Scientist: The target is an archease domain-containing protein from Methanocorpusculaceae, or possibly one domain of it.

Target sequence: MVFEELEHTADIRMRISAPDLSSLFSESGFALAKILYGAYPLEPSTDSFPIHAEGKDREELIVNFLSELLFLTETEYLIPQKFTLSVGDSVSGTVEGVLFDREKHAGGTGVKGISYSGLSLTRTKTGYELIIIFDI

Starting binder, 72 residues: MRYRRLTIDARTPEGRARLRRAWDEVRSSPDDIAIEVKVRRPDPDDALPARFVRRNGRLEGRFTRVDAAALQ

What is the site like?

Colleague: The target's helical surface offers hydrophobic L70 and F71 among acidic E68 and E74. Its loops add Y77 and R102, and its strands K112 and D135. Every structure and outcome here, whether gain, loss or no change, is computed rather than measured.

Scientist: What does binder edit F63->W do?

Colleague: It is predicted to impair binding. On the binder's fourth strand, F63 rests against target L70, F71 and E74, with a backbone hydrogen bond to K112. With tryptophan, the model finds no reliable binding arrangement, perhaps because the larger ring does not fit.

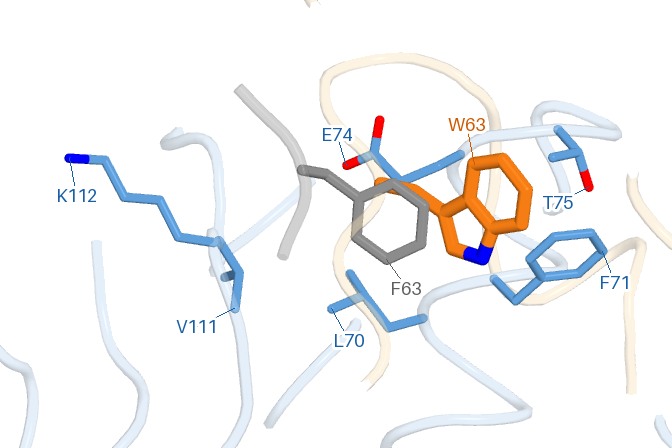
F63->W laid onto the earlier design's pose near target L70, F71 and E74, with the old side chain gray, the new one orange and target residues blue. Each close-up shows one of several predicted models, with close polar atoms joined by dashes; the description keeps to bonds found in a majority of the models.

Scientist: And F52->V, on the third strand?

Colleague: Computed binding goes down. Binder F52 lies against target F71, and with valine the docking becomes uncertain. A short, branched side chain probably cannot replace that aromatic contact.

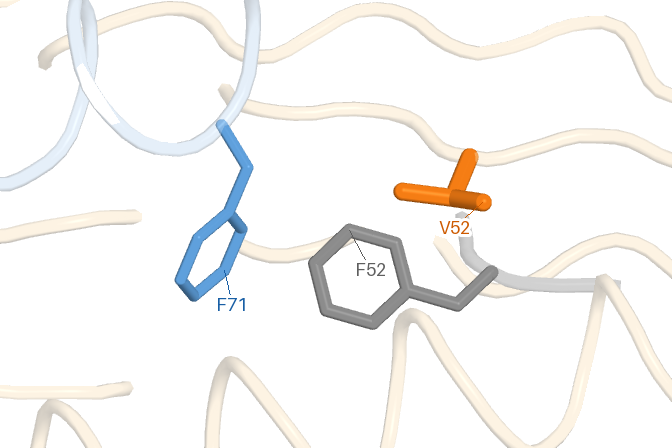
F52->V beside target F71.

Scientist: How about W23->T/R41->F/D46->F?

Colleague: That variant is less likely to bind, by the model, and has no dependable placement. Originally, the binder's helical W23 touches target S67, E68 and F71 and hydrogen-bonds to E68. Its loop residue R41 grazes target E74 and Y77, while strand residue D46 hydrogen-bonds to Y77. The edits come together, so none can be singled out.

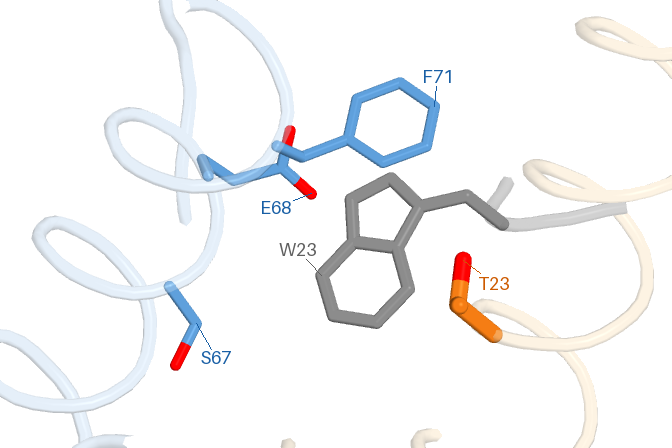
W23->T near target S67, E68 and F71.

Scientist: What happens with P42->M?

Colleague: It is predicted to stabilize the complex and becomes the reference, the design that carries forward for comparison. The binder's loop proline makes no lasting target contact, whereas methionine settles against target Y77. Its flexible, nonpolar side chain plausibly suits that ring.

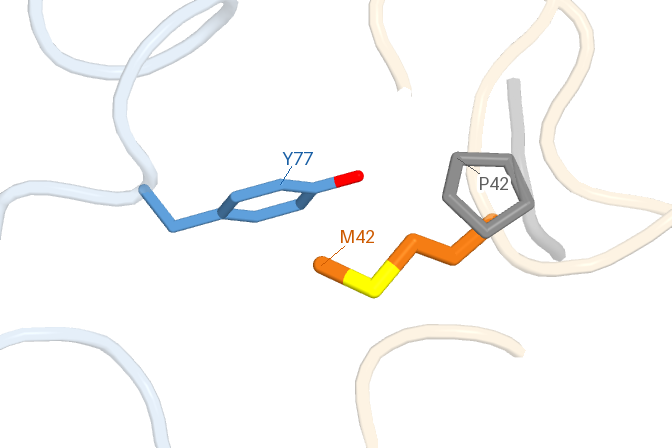
P42->M beside target Y77.

Scientist: And G61->A?

Colleague: Computed binding goes up sharply, making this the reference. On the binder's fourth strand, glycine only brushes target L70, K112 and G113. Alanine adds a light touch on S67, while binder W23 loses its packing against E68. These shifts hardly explain the gain; the methyl may fill a small gap or stiffen the strand.

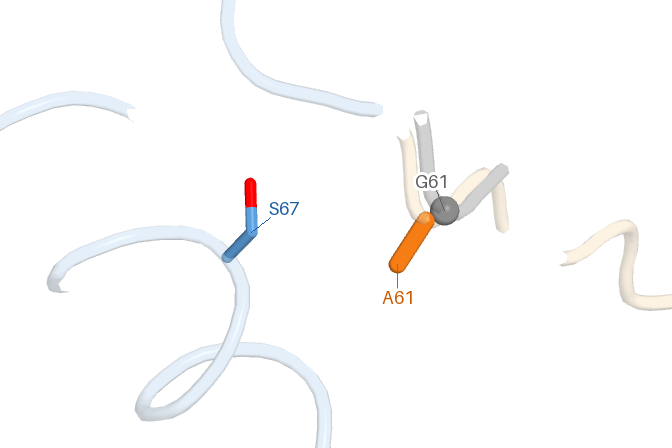
G61->A beside target S67.

Scientist: What about T7->E/V26->A/N56->G?

Colleague: The result is expected to be a much weaker binder. These positions, in the binder's first strand, first helix and a loop, have no steady target contact before or after. Elsewhere, binder W23 regains packing against target E68, but R27 loses a hydrogen bond to the backbone of target H52, and L59 leaves target N64. The effect seems indirect.

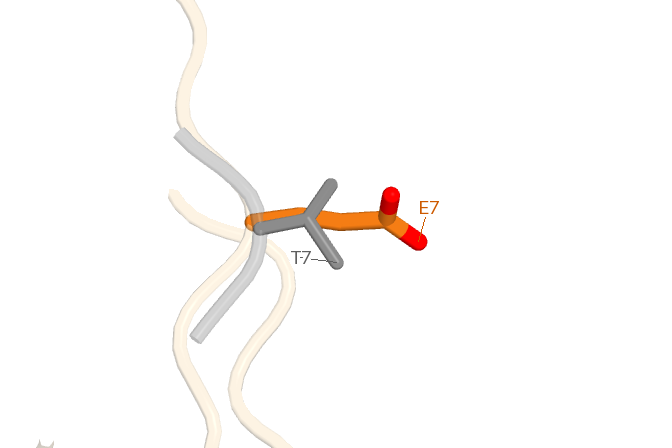
T7->E, with no target residue close enough to draw.

Scientist: And R54->Y?

Colleague: It is predicted to destabilize the complex greatly. Binder R54, on the third strand, has no persistent target partner, yet tyrosine leaves the model unsure how the proteins meet. The contacts do not explain why.

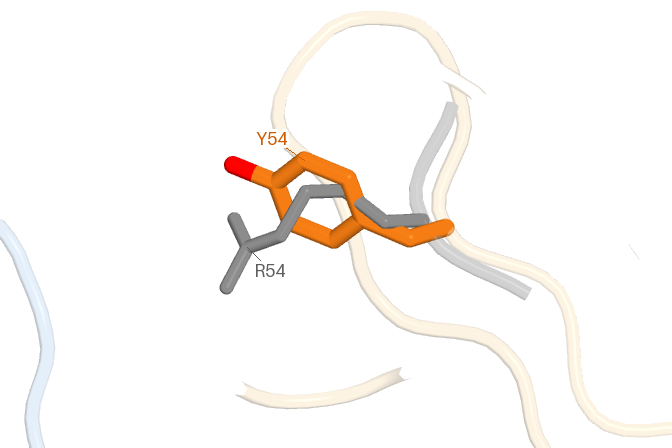
R54->Y, with no target residue within drawing range.

Scientist: How does A10->L fare?

Colleague: Computed binding goes down steeply. Neither side chain at this binder loop position keeps contact with the target, but binder M42 loses its backbone hydrogen bond to target Y77. The extra bulk may disturb neighboring loops.

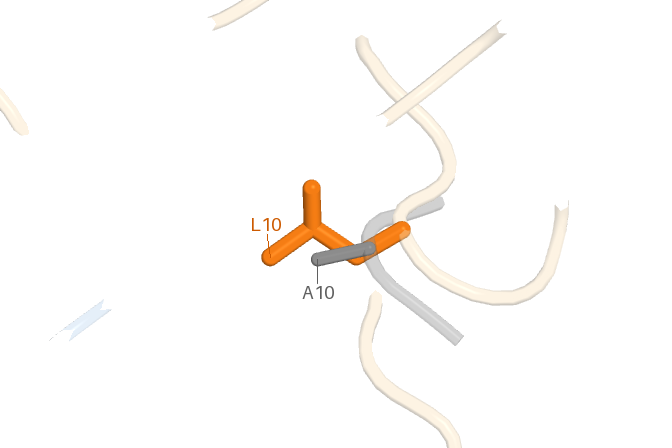
A10->L, with no target residue near enough to show.

Scientist: What of R27->H, in the first helix?

Colleague: By the model, it is far less likely to bind. Binder R27 forms a salt bridge with target E68 and reaches the backbone of target H52. Histidine touches and hydrogen-bonds to E68 but keeps neither original interaction, presumably being shorter and mostly uncharged. Binder W23 gains packing against E68, but binder D24 now sits near that like charge, and L59 loses target N64.

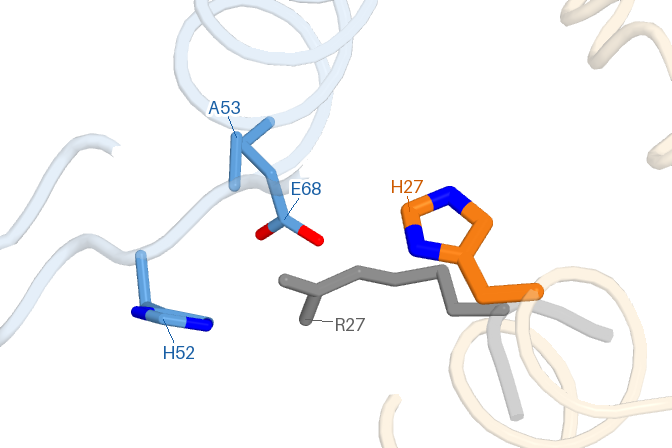
R27->H near target H52, A53 and E68.

Scientist: And T7->E/P49->L/N56->G?

Colleague: This is predicted to improve binding greatly and becomes the reference. None of these positions holds a target contact before or after, so contacts offer no explanation. Replacing proline may regularize the binder's third strand. Since T7->E and N56->G also appear in the unfavorable variant with V26->A, the accompanying edit seems to matter, though none is tested alone.

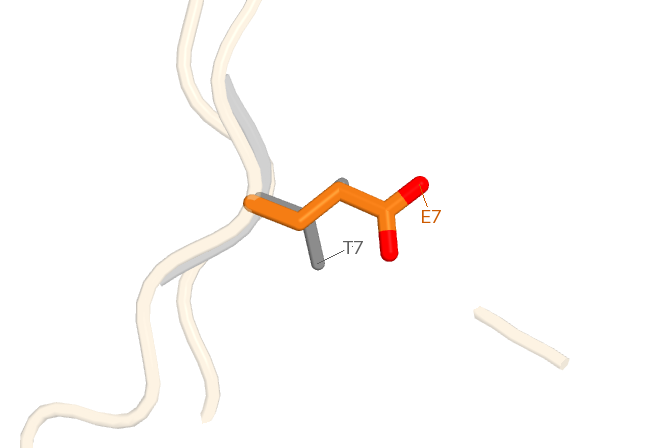
T7->E, with no target residue close enough to appear.

Scientist: What does W23->F/F63->S/R65->L do?

Colleague: Computed binding goes down markedly. In the binder, F23 keeps contact with target F71 and touches E68 without tryptophan's hydrogen bond. S63 hydrogen-bonds to target E74 but gives up the hydrophobic packing and the backbone bond to K112. On the same strand, L65 loses arginine's salt bridge to E74. Binder R41 loses its E74 bridge too, and the R27 and M42 bonds to target H52 and Y77 vanish. The damage cannot be assigned to one edit.

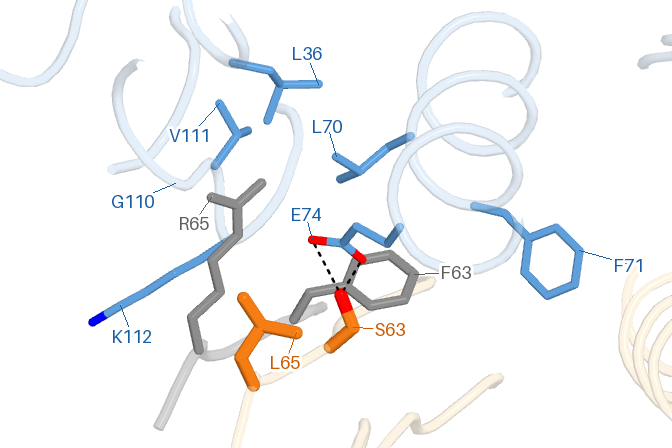
F63->S and R65->L near target L70, F71, E74 and K112.

Scientist: And D46->L?

Colleague: Predicted binding is essentially unchanged, so the reference stays. By now binder D46 only skims target Y77, and leucine makes no steady contact. The backbone bond to Y77 passes from binder M42 to A10, and binder R16 gains packing against target E76, which may compensate.

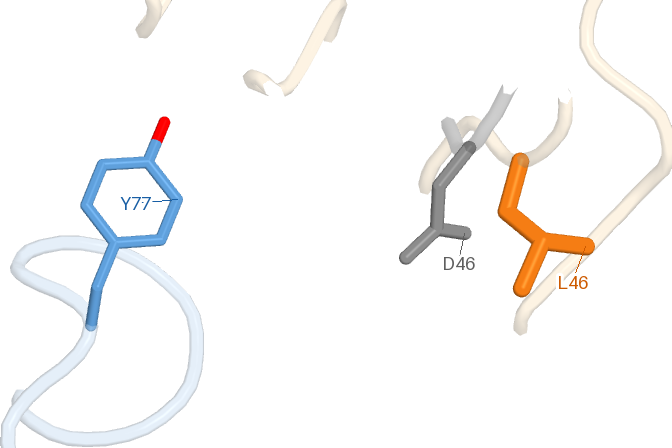
D46->L near target Y77.

Scientist: How about W23->M/M42->Y/R62->D?

Colleague: Together they are predicted to impair binding. Binder M23 touches target S67 and F71 but loses the E68 hydrogen bond, while Y42 preserves methionine's contacts with Y77. On the fourth strand, R62 lies along target K112 and forms a salt bridge with D135; aspartate merely grazes K112 and G113. Binder R27 and L59 also lose target H52 and N64. The charge reversal is a plausible contributor, but is not isolated.

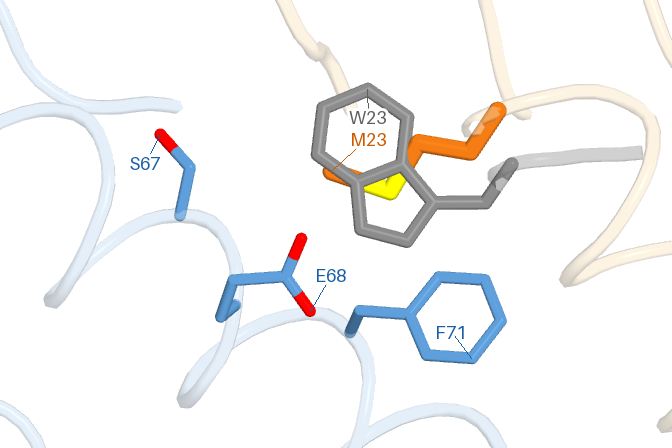
W23->M near target S67, E68 and F71.

Scientist: And R62->K?

Colleague: Computed binding holds about level, and the reference stands. Lysine loses the packing against target K112 but keeps the D135 salt bridge, suggesting that positive charge matters more here than arginine's shape.

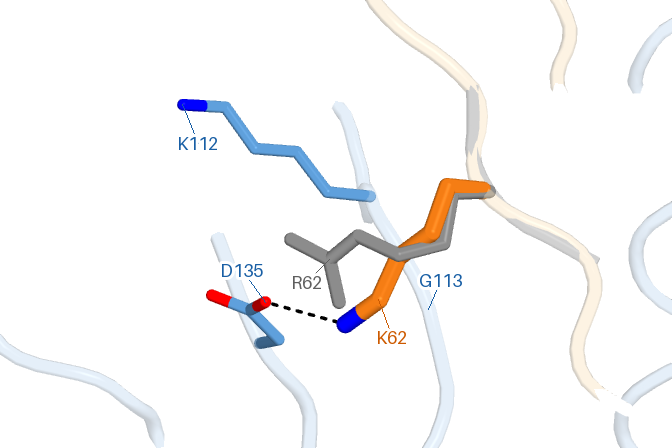
R62->K near target K112, G113 and D135.

Scientist: What happens with F63->L?

Colleague: The variant is expected to bind about as well as the reference, which stays. Leucine loses target F71 but retains L70, E74 and the backbone bond to K112. Set beside the tryptophan and serine variants, this suggests a need for moderate hydrophobic bulk, aromatic or otherwise.

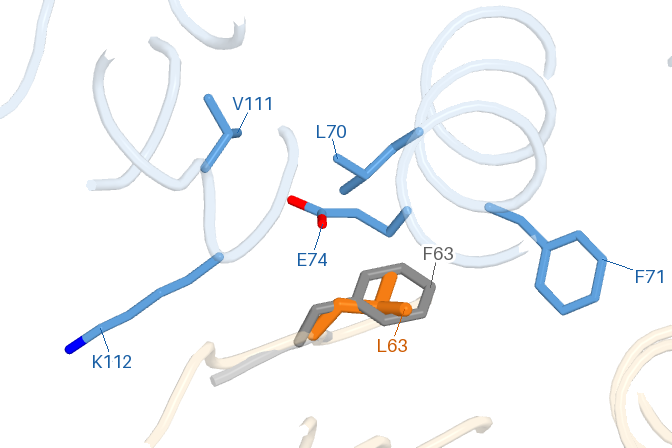
F63->L near target L70, F71, E74 and K112.

Scientist: And D43->S?

Colleague: Predicted binding barely moves, leaving the reference in place. In the binder's loop, D43 has a salt bridge with target R102 and a backbone bond to Y77; serine trades them for contact with target F100, which binder P44 also gains. Again, binder A10 replaces M42 in bonding to Y77, and R16 settles against target E76. This edge seems to allow alternative arrangements.

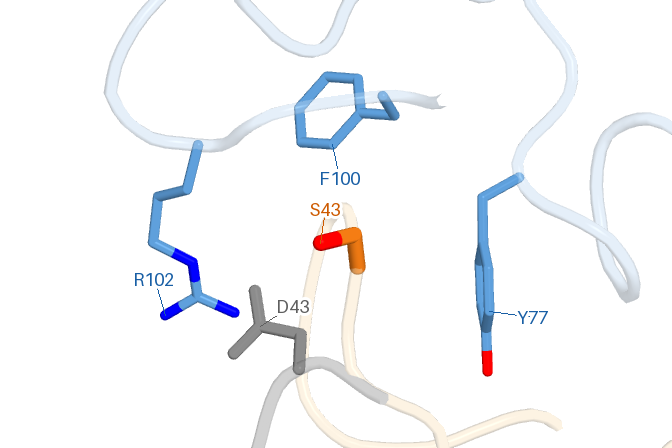
D43->S near target Y77, F100 and R102.

Scientist: Which design comes out best overall?

Colleague: The one carrying T7->E/P42->M/P49->L/N56->G/G61->A. It is expected to be a much stronger binder than the start, and its interface is confidently modelled.

Final sequence: MRYRRLEIDARTPEGRARLRRAWDEVRSSPDDIAIEVKVRRMDPDDALLARFVRRGGRLEARFTRVDAAALQ

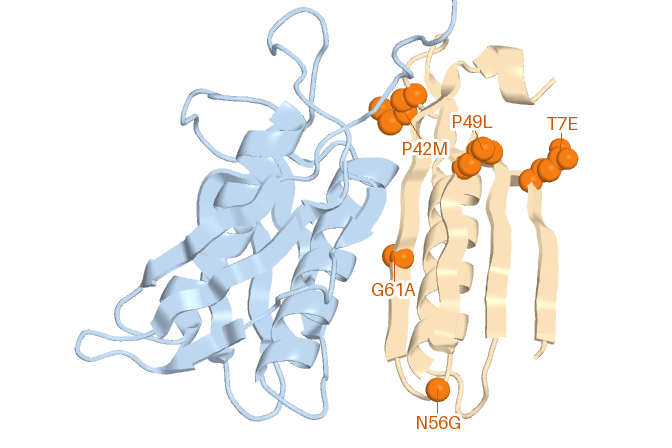
The whole final complex, with the target pale blue, the binder pale orange and side chains that differ from the start as orange spheres.

Scientist: So what does this target want from a binder?

Colleague: The predictions favor hydrophobic cover for target L70 and F71, supplied by binder L19, W23, F52 and phenylalanine or leucine at 63, whose backbone pairs with target K112. Around that core they favor positive charges: binder R20 and R27 for target E68, R41 and R65 for E74, and arginine or lysine at 62 for D135. Several of those contacts are never tested individually. Methionine at binder position 42 suits target Y77, and alanine beats glycine at 61, while positions 43 and 46 tolerate the single edits tried.

They argue against tryptophan at binder position 63, valine at 52 and histidine at 27, and against combinations that strip hydrogen bonds and salt bridges. Even away from the interface, leucine at 10 and tyrosine at 54 are edits to avoid.